# Side-chain swaps in a nanobody against an AMIN-like protein

The target was an AMIN-like domain-containing (lipo)protein from Corynebacterium.

Target sequence: MIPIGMIVGNYDDYDQVTINFAGTNTPEWTAEYIDNPTQQGSGRPIKYDGDHALNLYIKNVAMPFEVGRDDPNLSPVPGIGSAVSEVRSGGTFEGQAQFVIGLKDSKHPYKVHTEQNPTRLIIDVQH

Starting nanobody, numbered sequentially along its chain: QVQLVESGGGLVQPGRSLRLSCAASGYLIAYYNMAWYRQAPGKQRELVASITPGGGTNYADSVKGRFTISRDNGKNTVYLQMNSLKPEDTAVYYCNVLPSPYWGQGTQVTVSS

Structure prediction before any mutation:
Amino acid sequence: MIPIGMIVGNYDDYDQVTINFAGTNTPEWTAEYIDNPTQQGSGRPIKYDGDHALNLYIKNVAMPFEVGRDDPNLSPVPGIGSAVSEVRSGGTFEGQAQFVIGLKDSKHPYKVHTEQNPTRLIIDVQH
Amino acid sequence: QVQLVESGGGLVQPGRSLRLSCAASGYLIAYYNMAWYRQAPGKQRELVASITPGGGTNYADSVKGRFTISRDNGKNTVYLQMNSLKPEDTAVYYCNVLPSPYWGQGTQVTVSS
């Protein structure tokens, strides 16, 4: 599977980040707060908009060329709610995609889950 | 709340025009690919038109030259201008944030003589 989109939505009690995938695999993920995120492999800093960064790592990700797709060109998207300032791609390295979720003010509580049809990873970041 | 609300559908005679609107809330459409889909009874939902953040457009062959997708980022709204309507254009029309799985109620377009 490959990531094909990022959406940030504002809800009453949380901001929701959705990562959309092409493919039918179930995402295996890890998430942690790391305020100075770095690109996998290169170790170069990842700049983000926000006061804190939630780092999301997703396994079983193919490179676009491995599945006959063009680069999805995942440009950063801003949030308009009180918790998420932006979401950006950190790229894919050795089958693992990285996303950086910039947060406003504090390290908000969050929940992560997956859904199918289509495959997506959903992060609810509490206000 | 994240929401897309389609409007502007109706019953019209062949050859007439309709303009559909899709009002978005909860996110800024300026940053996303937006699209119109349609679904006729007993058929799969099909892509009709799409528009990128940069203004690039794409159309299904069946509507090319007759339909125009546009958006107004200040109103957070996407439009579909449908000219020269034909009976085969009869469907429920949905707008969507590509590649979102979230669908609204849609707006019915019926073209009949």

All structures and binding effects here came from computation rather than measurement.

1. The first variant swapped the nanobody's P to F at position 99 and P to N at position 101. P99 had touched target I4 and N20, and P101 target P118 and R120. The predicted complex appeared about as stable as the starting one, which remained the baseline. F99 kept only target I4, and N101 only R120.

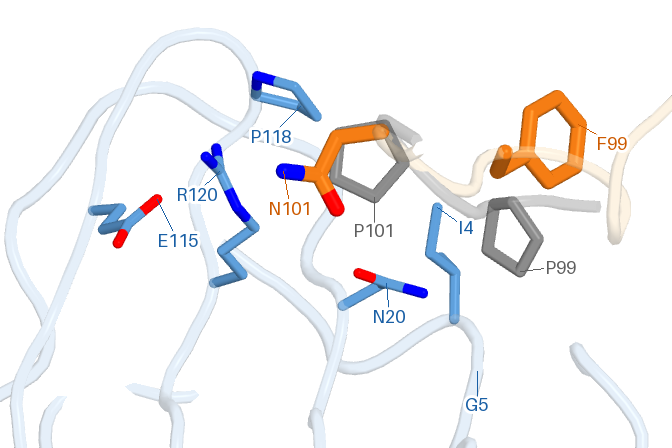
P to F at position 99 and P to N at position 101 (old gray, new orange), with target I4, N20, P118 and R120 in blue. Here and below, any dashes link polar atoms that lie close in one sampled model; some don't hold up in repeat predictions, and the text doesn't count them.

2. Next came Y to R at position 27, which had grazed target V8 and I80, and Y to D at position 31, which had rested on target P78. Predicted affinity was far lower. No reliable binding arrangement emerged, perhaps because charges suited this nonpolar patch poorly.

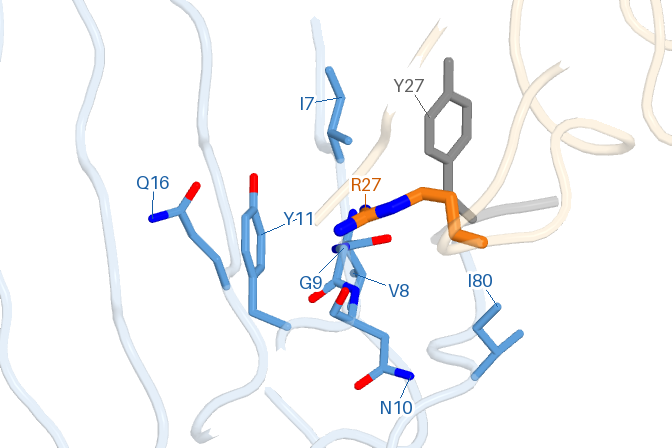
Y to R at position 27, overlaid on the baseline pose near target V8 and I80.

3. Y to S at position 31 accompanied Y to R at position 32. Y31 had touched target P78, while Y32 lay against target I7 and V77 and hydrogen-bonded to the V8 backbone. Computed affinity moved sharply downward. The nanobody could not be placed confidently, suggesting that one or both rings anchored it.

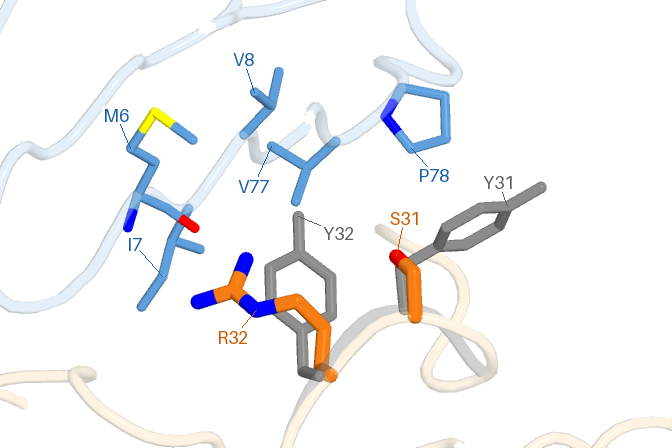
Y to S at position 31 and Y to R at position 32, overlaid near target I7, V77 and P78.

4. L to E at position 98, which lacked steady target contact, joined P to F at position 99, beside target I4 and N20. The modelled complex appeared more stable, and this variant became the baseline. E98 found no steady partner and F99 touched only target I4, leaving the gain unexplained.

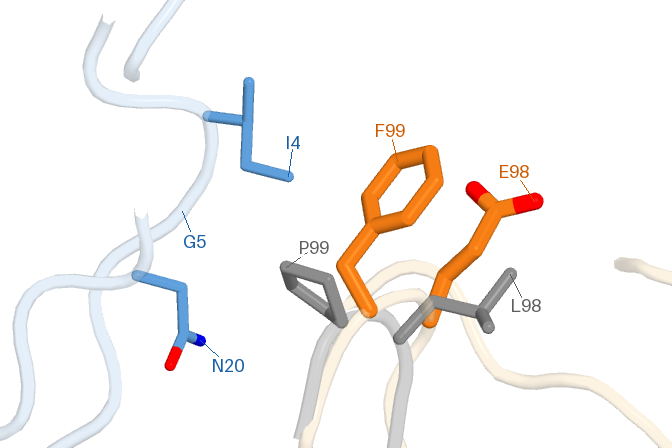
L to E at position 98 and P to F at position 99, with target I4, G5 and N20.

5. G to A at position 54, without a steady target partner, came with P to N at position 101, against target P118 and R120. Expected affinity was lower. A54 remained unengaged, N101 lost target P118, and binder Q1 lost its hydrogen bond to target D12, although binder Y102 gained target I7 and Q16. Proline's nonpolar ring may have been missed.

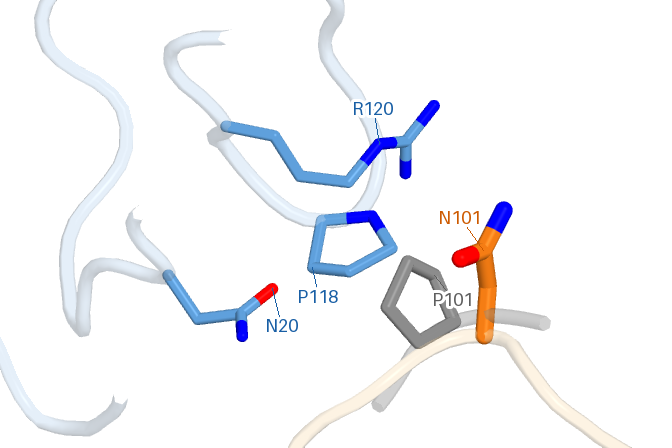
P to N at position 101, with target P118 and R120.

6. The swaps were G to Y at position 26, whose backbone hydrogen-bonded to that of target N10, and F to Y at position 99, on target I4. Predicted affinity moved downward. Both contacts survived, and binder Y26 and Q1 made new contacts with target Y11. The cost may have lain in binder V2 leaving target G9 and Y11, and Q1 releasing target D12.

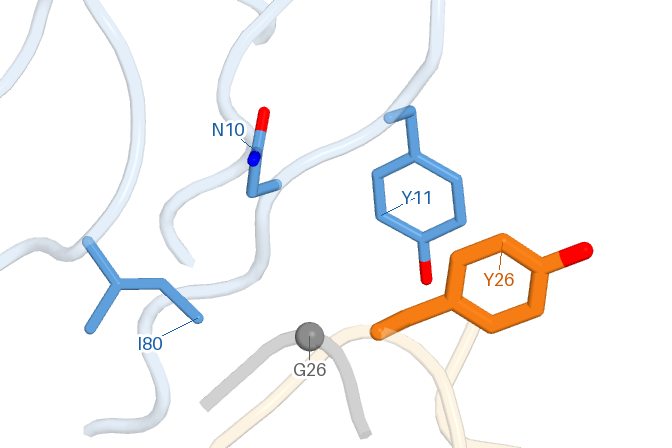
G to Y at position 26, with target N10 and Y11.

7. L to R at position 28, which had leaned on target I80, was paired with P to N at position 101, on target P118 and R120. The computed complex appeared far less stable than the baseline, with no dependable pose. Since N101 had featured in milder outcomes, arginine beside the hydrophobic I80 was the likelier cause.

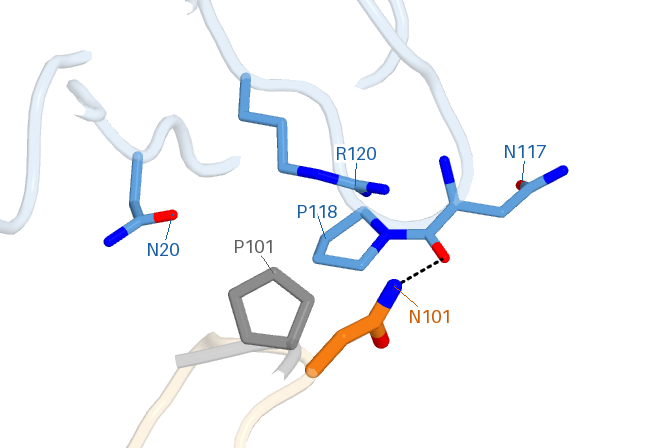
P to N at position 101, with target N117, P118 and R120.

8. This variant carried G to K at position 26, backbone-bonded to target N10, and Y to K at position 27, brushing target V8 and I80. Predicted affinity was much lower. The binding geometry became uncertain, possibly because adjacent positive charges were unwelcome near these nonpolar residues.

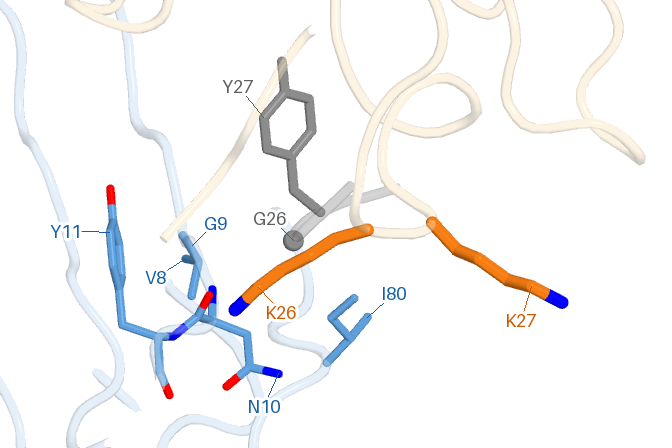
G to K at position 26 and Y to K at position 27, overlaid near target V8, N10 and I80.

9. V to N at position 97, against target I7, came with F to L at position 99, against target I4. Modelled affinity moved upward, making this the baseline. N97 only skimmed I7, but L99 nestled among target I4, G5, I7 and N20, and binder Y31 reached target V77. Branched leucine probably fitted these strands better than a broad ring.

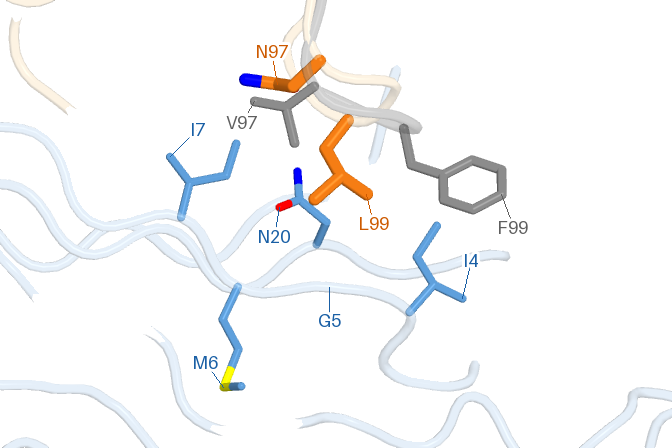
V to N at position 97 and F to L at position 99, with target I4, G5, I7 and N20.

10. Y to R at position 31 and Y to W at position 32 replaced the tyrosines covering target I7, V77 and P78. The predicted complex appeared far less stable. No convincing placement remained. Arginine brought charge to a nonpolar surface, and the bulkier tryptophan may have disrupted the hydrogen bond to target V8.

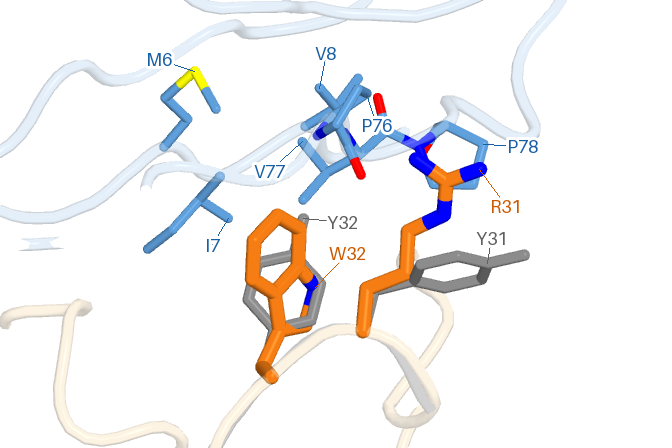
Y to R at position 31 and Y to W at position 32, overlaid near target I7, V77 and P78.

11. Y to K at position 31, on target V77 and P78, accompanied L to S at position 99, among target I4, G5, I7 and N20. Expected affinity was far lower. The pose was unresolved, plausibly because two hydrophobic patches lost their cover together.

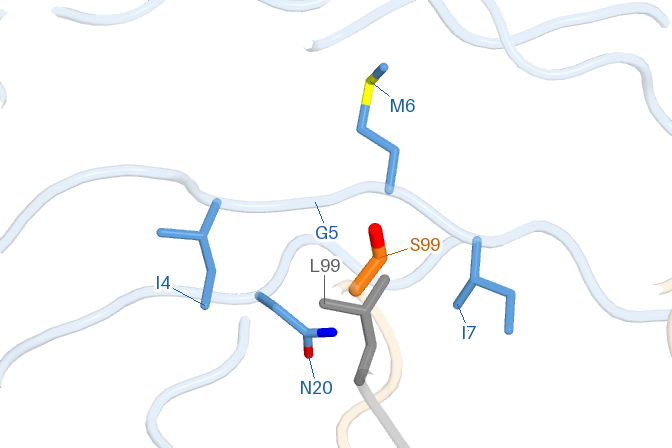
L to S at position 99, with target I4, I7 and N20.

12. G to L at position 26, backbone-bonded to target N10, joined Y to D at position 102, then hydrogen-bonded to target R120. Computed affinity moved upward, and both swaps entered the baseline. L26 kept the backbone bond and met target Y11, while D102 had no lasting partner. Binder Q1 settled against target D12 and binder Q3 hydrogen-bonded to Y11, as binder V2 left G9 and Y11. This rearrangement may have helped, though reaching Y11 had not sufficed in variant 6.

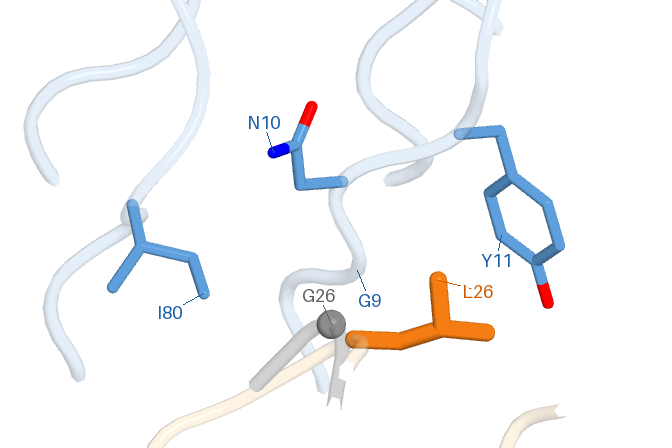
G to L at position 26, with target N10 and Y11.

13. The swaps were N to V at position 97, skimming target I7, and L to F at position 99, among target I4, G5, I7 and N20. The modelled complex appeared much less stable than the baseline. V97 regained I7, but F99 held only I4, suggesting that valine could not compensate for leucine's wider fit.

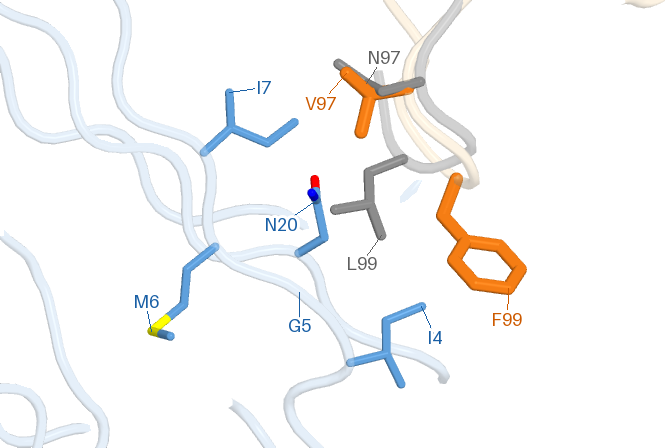
N to V at position 97 and L to F at position 99, with target I4, I7 and N20.

14. L to G at position 26, touching target N10 and Y11, came with L to F at position 99, on the target's I4, G5, I7 and N20. Predicted affinity was far lower. G26 lost Y11 and F99 lost I7. Binder Q1 traded target D12 for N10, and Q3 released target Y11 as V2 returned. Losing either leucine could have contributed.

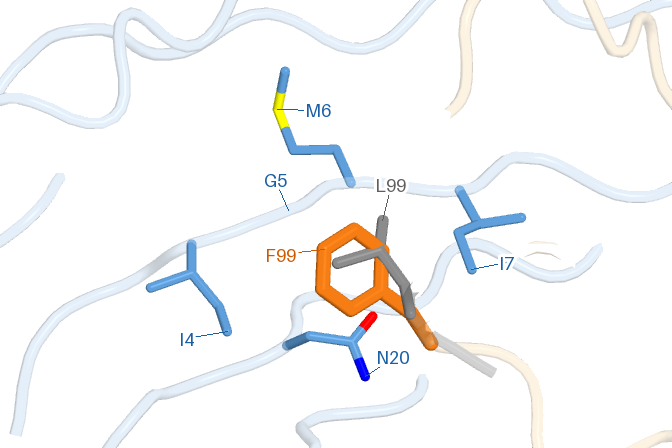
L to F at position 99, with target I4, G5, I7 and N20.

15. L to K at position 28, against target I80, was combined with Y to E at position 31, against target P78. Expected affinity fell steeply. No trustworthy arrangement was found, consistent with the cost of burying charges against hydrocarbon side chains.

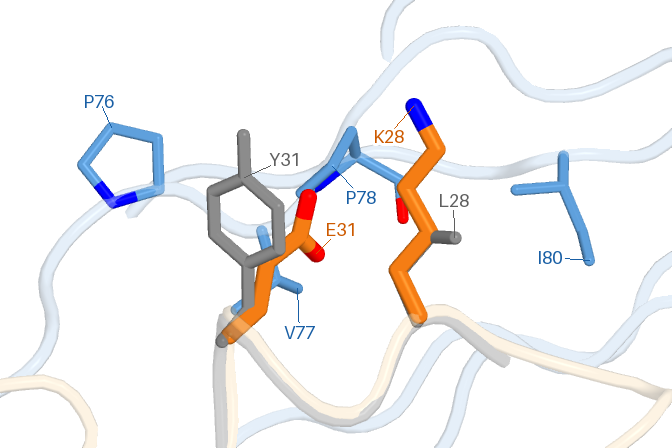
L to K at position 28 and Y to E at position 31, overlaid near target P78 and I80.

16. Y to L at position 32, which had engaged target I7, V8 and V77, joined N to M at position 97, grazing target I7. The computed complex appeared far less stable, and its geometry was uncertain. Hydrophobicity alone seemed insufficient, as leucine offered neither tyrosine's ring nor its hydroxyl.

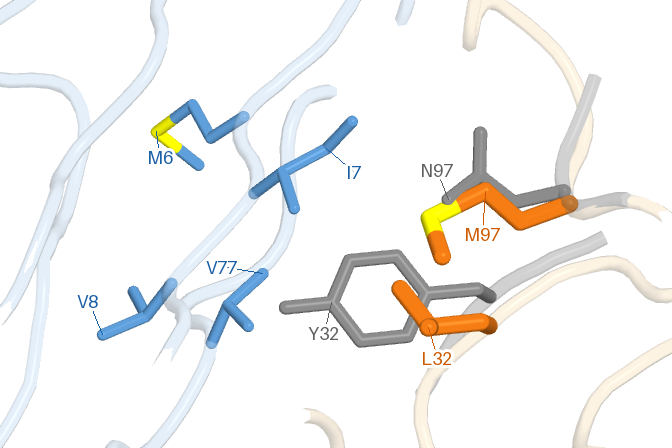
Y to L at position 32 and N to M at position 97, with target I7, V8 and V77.

17. Y to W at position 31, on target P78, accompanied P to A at position 101, on target P118 and R120. Predicted affinity was much lower. W31 still touched P78, and A101 kept P118 but lost R120. That modest change did not fully explain so large a drop.

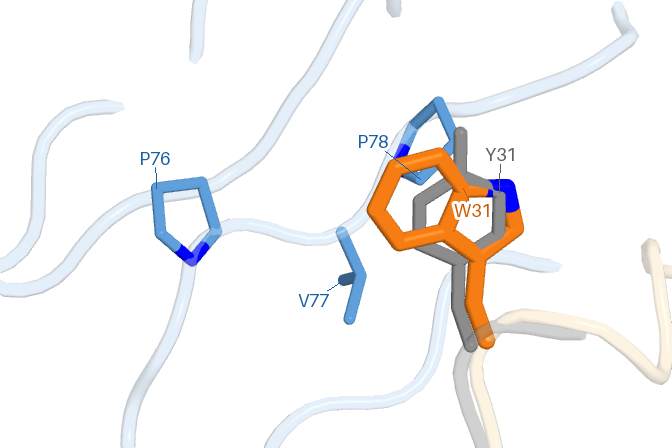
Y to W at position 31, with target P76, V77 and P78.

18. Y to Q at position 27, lightly touching target I7, V8 and I80, came with Y to W at position 32, engaging target I7, V8 and V77. Modelled affinity moved far downward. As in variant 10, no reliable pose emerged, casting suspicion on tryptophan's fit without isolating it.

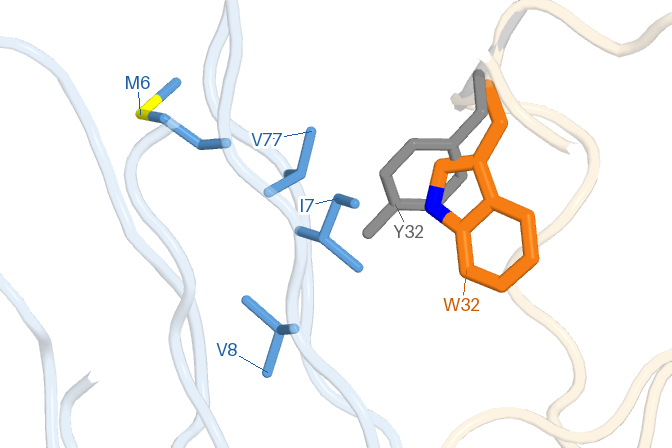
Y to W at position 32, overlaid near target I7, V8 and V77.

The best design was variant 12, predicted to bind far better than the start, with a moderately confident interface. It carried L26, N97, E98, L99 and D102.

Final sequence: QVQLVESGGGLVQPGRSLRLSCAASLYLIAYYNMAWYRQAPGKQRELVASITPGGGTNYADSVKGRFTISRDNGKNTVYLQMNSLKPEDTAVYYCNNELSPDWGQGTQVTVSS

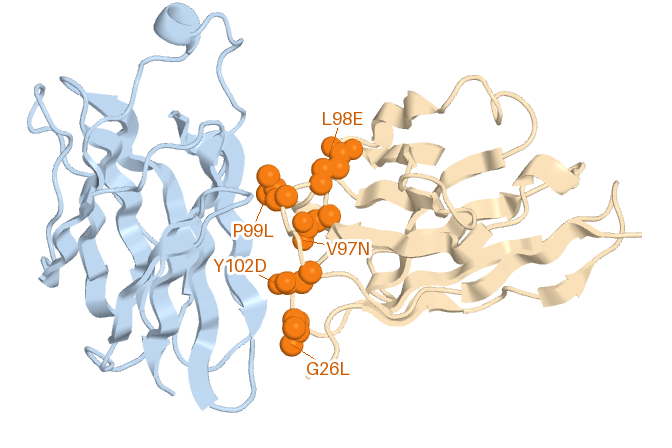
The final complex, with the target pale blue, the nanobody pale orange and the changed side chains as orange spheres.

For this target, the predictions favored close-fitting nonpolar contacts supported by hydrogen bonds. In the binder's CDR1, that meant leucine at 26 beside target N10 and Y11, leucine at 28 on target I80, tyrosine at 31 on target P78, and tyrosine at 32 covering target I7 and V77 while bonding to the V8 backbone. In CDR3, they favored leucine at 99 across target I4, G5, I7 and N20, and proline at 101 against target P118 and R120. Framework Q1 and Q3 supplied hydrogen bonds to target D12 and Y11.

The predictions disfavored variants with charges at binder positions 26, 27, 28, 31 or 32, tryptophan at 31 or 32, or phenylalanine replacing L99. Because swaps came in pairs, these preferences remained inferences, and any contribution from the binder's N97, E98 or D102 stayed unresolved.